# Side-chain recognition between a minibinder and S100-B

The target was bovine Protein S100-B: SELEKAVVALIDVFHQYSGREGDKHKLKKSELKELINNELSHFLEEIKEQEVVDKVMETLDSDGDGECDFQEFMAFVAMITTACHEFFEHE

The starting design was a 72-residue minibinder: NRRRRLARRARRLAARKARKLGMSPRRAITEILETEVDVQNIIIENGGPTEAGFEAAEAFLEELEAEVEALQ

The predicted pose of the binder on its target:
Amino acid sequence: SELEKAVVALIDVFHQYSGREGDKHKLKKSELKELINNELSHFLEEIKEQEVVDKVMETLDSDGDGECDFQEFMAFVAMITTACHEFFEHE
Amino acid sequence: NRRRRLARRARRLAARKARKLGMSPRRAITEILETEVDVQNIIIENGGPTEAGFEAAEAFLEELEAEVEALQ
Repeated sequence: SELEKAVVALIDVFHQYSGREGDKHKLKKSELKELINNELSHFLEEIKEQEVVDKVMETLDSDGDGECDFQEFMAFVAMITTACHEFFEHE
Repeated sequence: NRRRRLARRARRLAARKARKLGMSPRRAITEILETEVDVQNIIIENGGPTEAGFEAAEAFLEELEAEVEALQ
């Protein structure tokens, strides 16, 4: 189904970026920035400022190690999805 | 829960601002996300889910609301 395809796609994208450096099951700030800029370019403006990356990672990184696990990545996807839903569902 | 209500308020205010300023969808979605991130970071920086953290986030949103109301 379309929903099942979306679930698989989320998993695949996470691993494409988390598998590059360090802990292959977590996203570093640089990997998250690349993921956003390459895969979410139609939803989000390109991230050019380090401050933006730092703010996003600080919000997602519950254990403070500077990296984002899959569950935290899914929370981020939920935030993006909710923002899209809010904008297109006007008041 | 207070944290979730603050997050929703942040999204609604940011969306209203984006619509009043005629932002593109891409810019609007970015603005909404950044506003919610700002609220969550304000809460974290002021002691987490405590009265102080929530009050700091509410003050931020009151200022944002005033800014949005000043737009046409």

All structures and binding effects described here are computed predictions, not experimental findings.

## Step 1. R19N

The predicted consequence of R19N was preserved binding, and the starting design was retained. In the binder's first helix, R19 had rested against the target's F87 and H90. The shorter asparagine made no lasting contact, suggesting that those interactions contributed little.

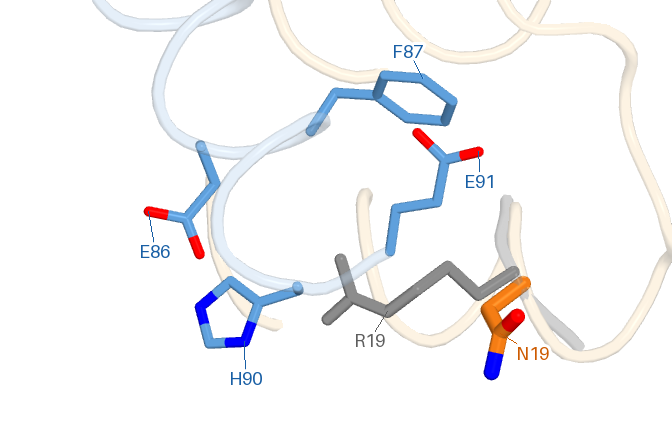
R19N beside target E86, F87, H90 and E91, with the old side chain gray, the new one orange and target residues blue. Each close-up shows one of several predicted models, with close polar atoms joined by dashes; the text goes by what most predictions agree on, which may be fewer bonds.

## Step 2. R26L and V37T

R26L with V37T was expected to weaken the complex, and the pair was dropped. In the binder's second helix, R26 had hydrogen-bonded to the backbone of target S41 and L44, while V37 lay against target K55. The mutant could not be placed reliably, leaving its contacts unknown. Leucine's side chain cannot donate hydrogen bonds, a plausible cost, but neither mutation was tested alone.

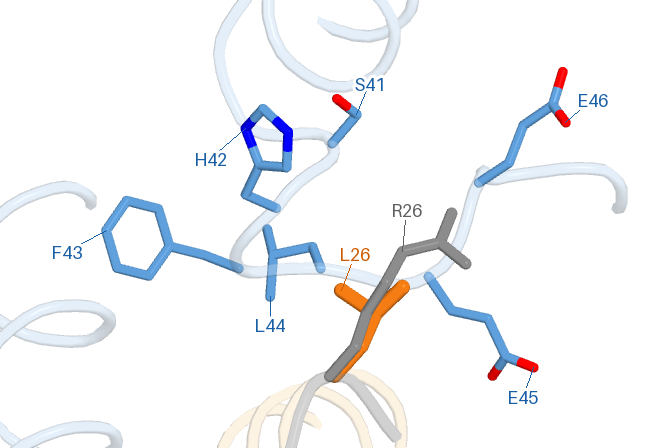
R26L beside target residues S41 through E46.

## Step 3. R19W

R19W was flagged as possibly neutral for predicted affinity and was not adopted. Tryptophan kept arginine's contacts with target F87 and H90 and added a hydrogen bond to the F87 backbone. With a small amide and a large ring faring alike, binder position 19 appeared permissive.

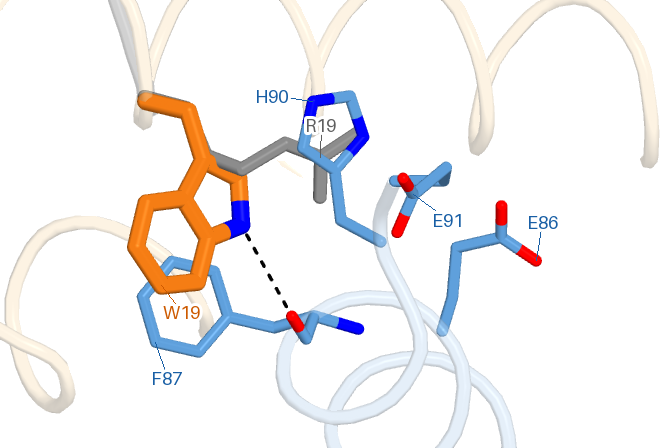
R19W with target E86, F87, H90 and E91.

## Step 4. R26K and I32V

The modelled consequence of R26K with I32V was slightly weakened binding, so neither was kept. Lysine held the hydrogen bond to the target's S41 backbone but lost that to L44. Farther along the second helix, valine still touched target A83 but, unlike isoleucine, fell short of F87. Either loss could have contributed.

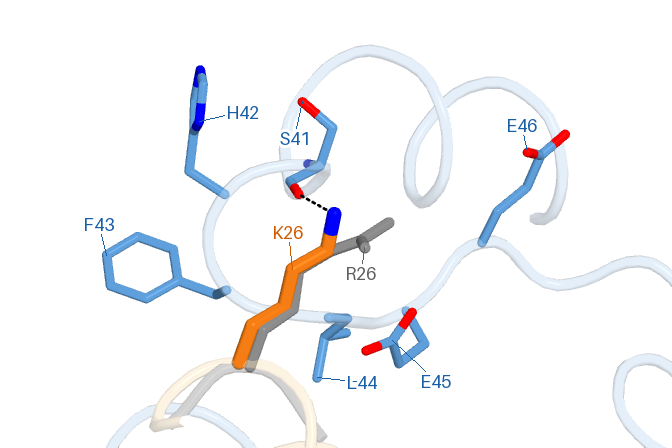
R26K alongside target residues S41 through E46.

## Step 5. P25T

P25T was expected to leave the complex about as stable as before, and the starting design stood. Near the beginning of the binder's second helix, threonine met target F87 and F88 as proline had. That aromatic patch apparently did not require the proline ring.

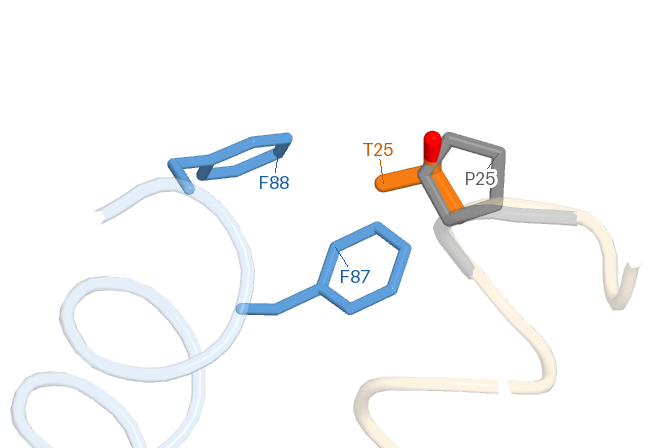
P25T with target F87 and F88.

## Step 6. L33W and V37H

L33W with V37H was flagged for a possible loss of predicted affinity and was rejected. Binder L33 had occupied a hydrophobic site formed by target L44, F76, M79 and I80, with V37 a turn away against target K55. No dependable bound arrangement emerged for the mutant. Tryptophan may have been too bulky, or histidine too polar, but their effects could not be separated.

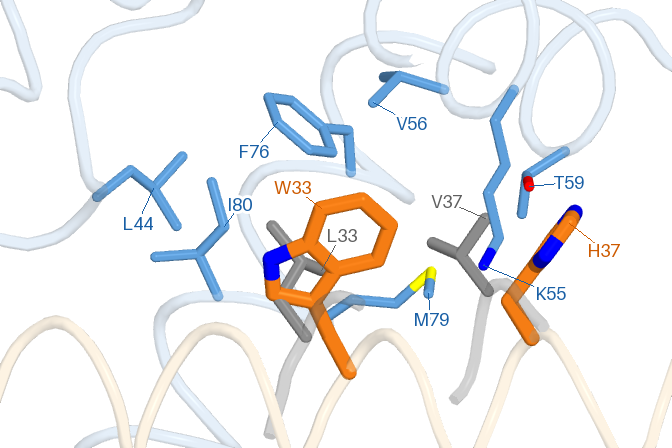
L33W and V37H among target L44, K55, V56, T59, F76, M79 and I80.

## Step 7. A18Y and T30K

The computed consequence of A18Y with T30K was weakened binding, and both were discarded. In the first helix, A18 had grazed target F87, whereas tyrosine found no stable partner. In the second, lysine exchanged threonine's hydrogen bond to the target's E45 backbone for one to E46 and formed a salt bridge with target E49. Binder L33 meanwhile lost target L44 and F76, so the new polar contacts may have come at the expense of hydrophobic packing.

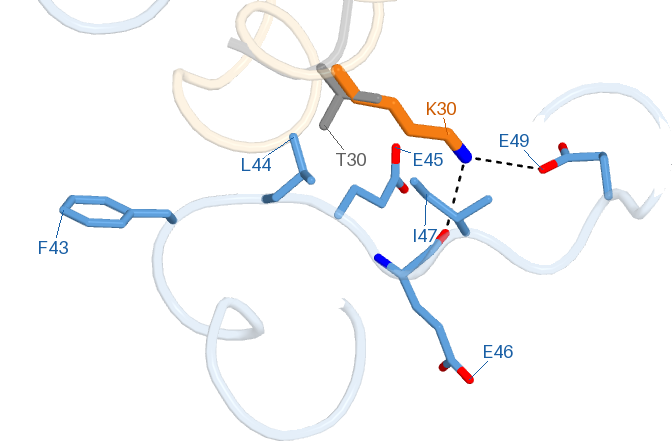
T30K near target F43 through I47 and E49.

## Step 8. A28G and I42T

A28G with I42T was expected to strengthen the complex slightly, and this became the best design so far. Both positions lay in the second helix. Removing the methyl group at 28 nearly abolished its contact with target F87, while neighbouring binder I29 gained target A83 and F87. Position 42 had no persistent contact before or after. Glycine may have let I29 settle closer, although this step did not isolate it.

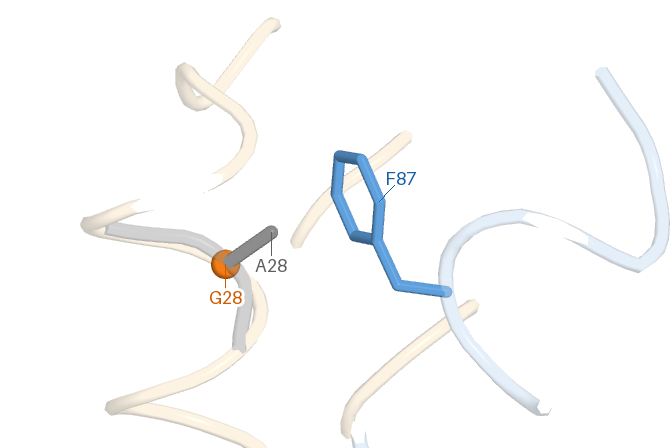
A28G beside target F87.

## Step 9. I32M and V37F

I32M with V37F was flagged for a possible slight loss of computed affinity and was set aside. Methionine retained target A83 and F87 and added E86. Phenylalanine left valine's partner, target K55, for V56, T59, F76 and M79. Binder I29, however, lost target F43 and A83, suggesting that the new packing disturbed an existing fit.

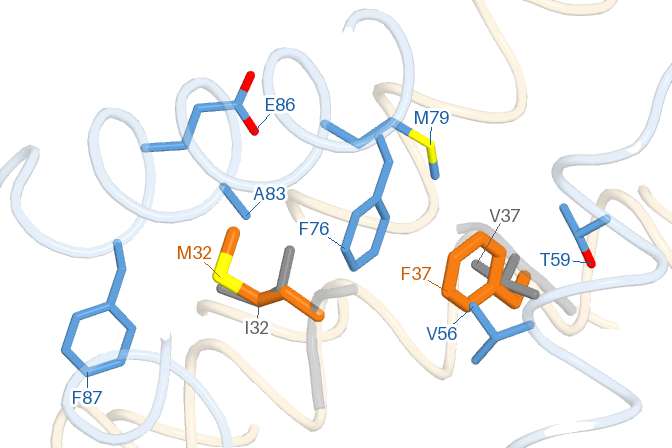
V37F and I32M with target V56, T59, F76, M79, A83, E86 and F87.

## Step 10. R26K and N41L

The predicted consequence of R26K with N41L was preserved binding, and neither was carried forward. Lysine again lost the hydrogen bond to target L44. Late in the second helix, leucine replaced asparagine's hydrogen bonds to target K55 and T59 with packing against K55, E58 and T59. Nonpolar contact may have compensated for the missing bonds.

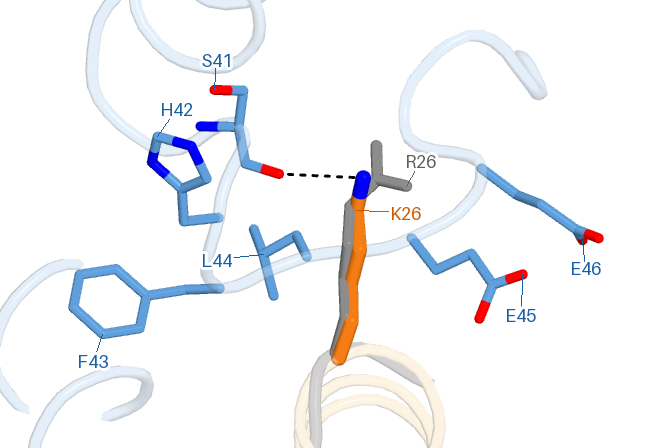
R26K against target residues S41 through E46.

## Step 11. T30M and L33F

T30M with L33F was expected to leave the strength of the complex essentially unchanged, and the pair was not adopted. Methionine gave up the hydrogen bond to the target's E45 backbone and lay against L44 and I47. Phenylalanine kept target M79, lost L44 and reached V56, F76 and I80. Broader hydrophobic contact may have balanced the lost bond.

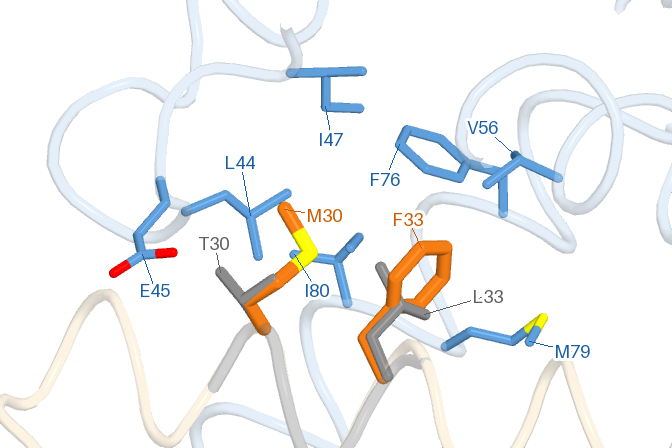
L33F and T30M among target L44, E45, I47, V56, F76, M79 and I80.

## Step 12. R9K

R9K was flagged as possibly making no difference to predicted affinity and was not kept at this step. The mutation conserved a positive charge in the first helix, where neither side chain steadily engaged the target.

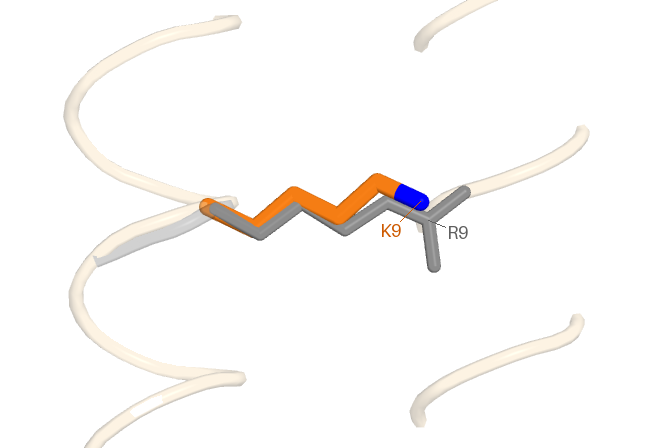
R9K, with no target residue near enough to be drawn.

## Step 13. R9K and E34L

The modelled consequence of R9K with E34L was strengthened binding, and both entered the best design so far. Position 9 remained without a partner. In the second helix, glutamate had only brushed target V52, whereas leucine packed against it, and binder L33 regained target I80. Because R9K alone had been neutral, E34L was the likely cause. It offered valine a nonpolar neighbour and removed a negative charge near target E49.

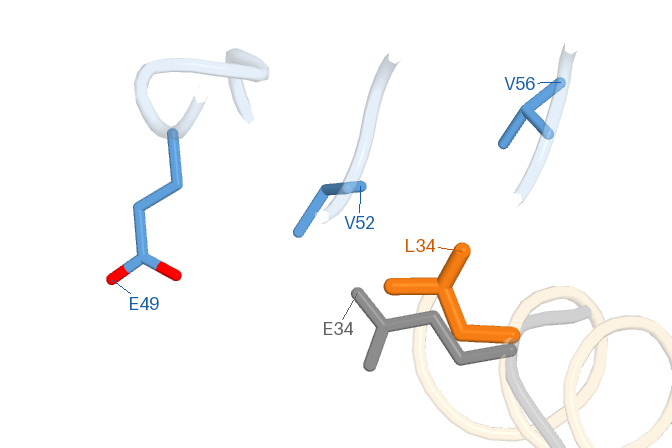
E34L with target E49, V52 and V56.

## Step 14. G28A and V39A

G28A with V39A was expected to weaken the complex, and the pair was dropped. The restored methyl group met target F87, while binder I29 lost target A83 and F87, reversing its gains in step 8. Binder position 39 made no sustained contact in either form, although an indirect effect remained possible.

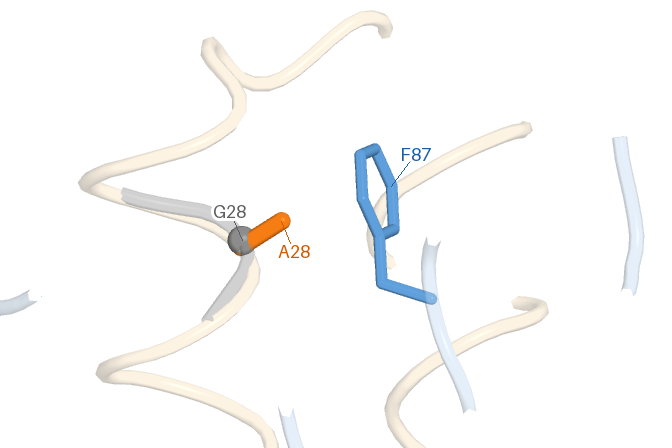
G28A next to target F87.

## Step 15. P49E

P49E was flagged for a possible slight gain in predicted affinity and joined the best design so far. Neither proline nor glutamate in this binder loop held any regular contact with the target, so the contacts did not explain the result.

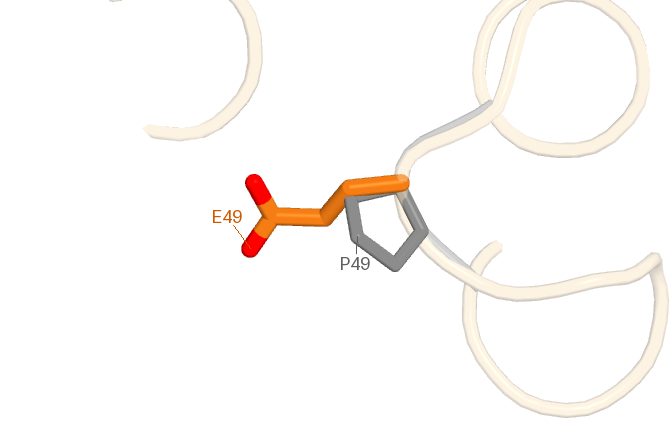
P49E, with no target residue within drawing distance.

## Step 16. T30L and L33F

The computed consequence of T30L with L33F was weakened binding, and neither was retained. Leucine touched target L44, E45 and I47 but lacked threonine's hydrogen bond. Phenylalanine found the same partners as in step 11, while binder N41 lost its bond to the target's T59 backbone. Branched leucine may have fitted less readily than flexible methionine, though the two steps began from different designs.

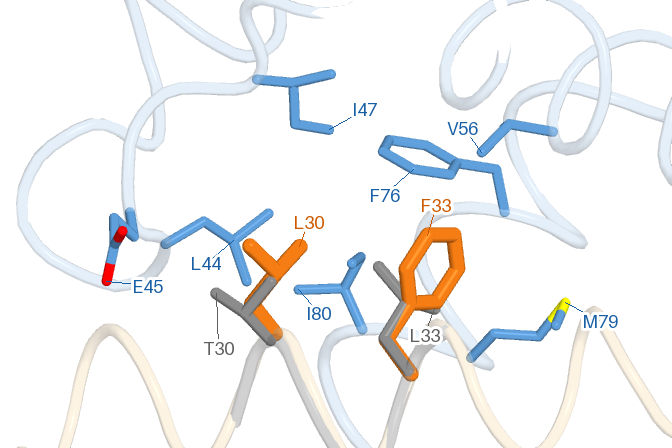
L33F and T30L among target L44, E45, I47, V56, F76, M79 and I80.

## Step 17. R11H and T30F

R11H with T30F was expected to weaken the complex greatly and was rejected. In the first helix, histidine kept arginine's contacts with target T82 and E86, though it would carry less positive charge. Phenylalanine lay against target L44, E45 and I47 without the backbone hydrogen bond, and binder L34 lost target V52. The ring may have displaced nearby packing, but R11H could have shared the cost.

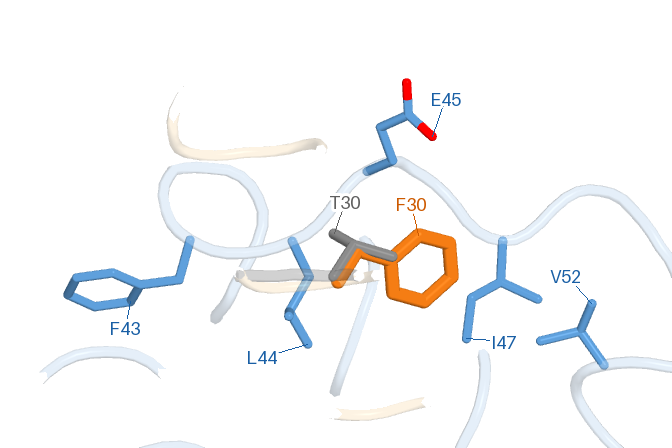
T30F with target F43, L44, E45, I47 and V52.

## Step 18. T30D and I32V

T30D with I32V was flagged for a possible large loss of predicted affinity and was discarded. Aspartate bonded to the backbone of target E46 instead of E45, bringing its charge close to that of E46, and binder R26 lost its hold on target L44. Valine kept target A83 but lost E86 and F87. Repulsion from the acidic loop probably compounded the reduced packing.

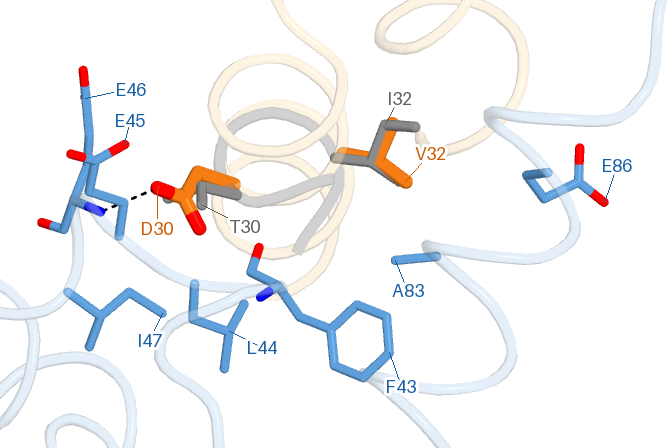
T30D and I32V with target F43 through I47, A83 and E86.

## Step 19. G28A

The predicted consequence of G28A was weakened binding, so glycine stayed. Alanine again met target F87, and binder I29 again lost target A83 and F87. Made alone, this mutation supported the inference that even a methyl group at 28 kept I29 from its closer fit.

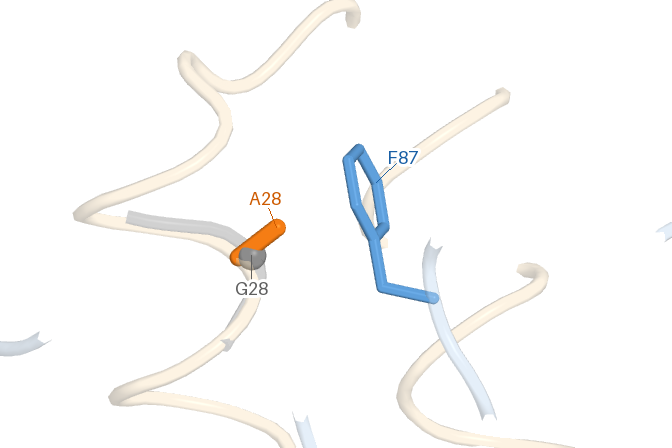
G28A and target F87.

## The resulting design and the target's preferences

The best design overall came from step 15 and carried R9K, A28G, E34L, I42T and P49E: NRRRRLARKARRLAARKARKLGMSPRRGITEILLTEVDVQNTIIENGGETEAGFEAAEAFLEELEAEVEALQ

It was predicted to bind far better than the starting design, with moderate confidence in the modelled interface.

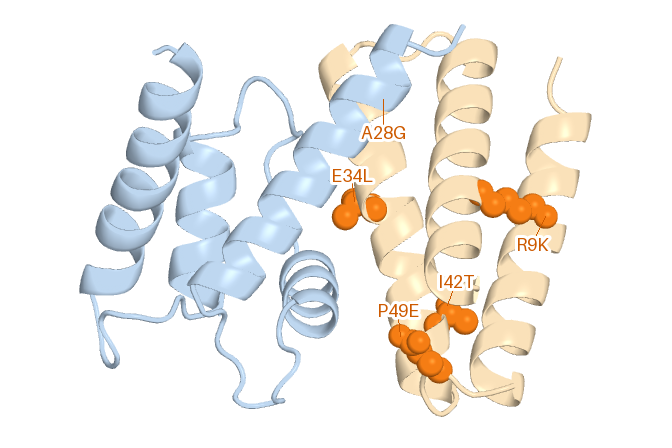
The final complex, with the target pale blue, the binder pale orange and side chains that differ from the start as orange spheres.

The predictions favored a second helix presenting medium-sized aliphatic side chains to the target's hydrophobic surface. Binder I29 and I32 covered the region around target A83 and F87, binder L33 sat among target L44, F76, M79 and I80, and binder L34 met target V52. Glycine was preferred to alanine at 28, apparently to leave room for target F87.

Polar residues flanked this core. Binder R26 and T30 hydrogen-bonded to the backbone of the target's S41–E45 loop, binder D38 paired with target K55, and binder N41 bonded to target K55 and T59, although leucine at 41 was tolerated alongside R26K. Binder positions 9, 19 and 25 accepted the mutations tried.

The predictions disfavored most replacements of T30, especially the variants bearing aspartate or phenylalanine, and only methionine paired with L33F broke even. They also disfavored designs with leucine at 26, valine or methionine at 32, tryptophan at 33 or a replacement for V37. These cautions all came from paired mutations, but together they suggested that this target favored a close nonpolar fit and hydrogen bonds to its loop backbone over added bulk.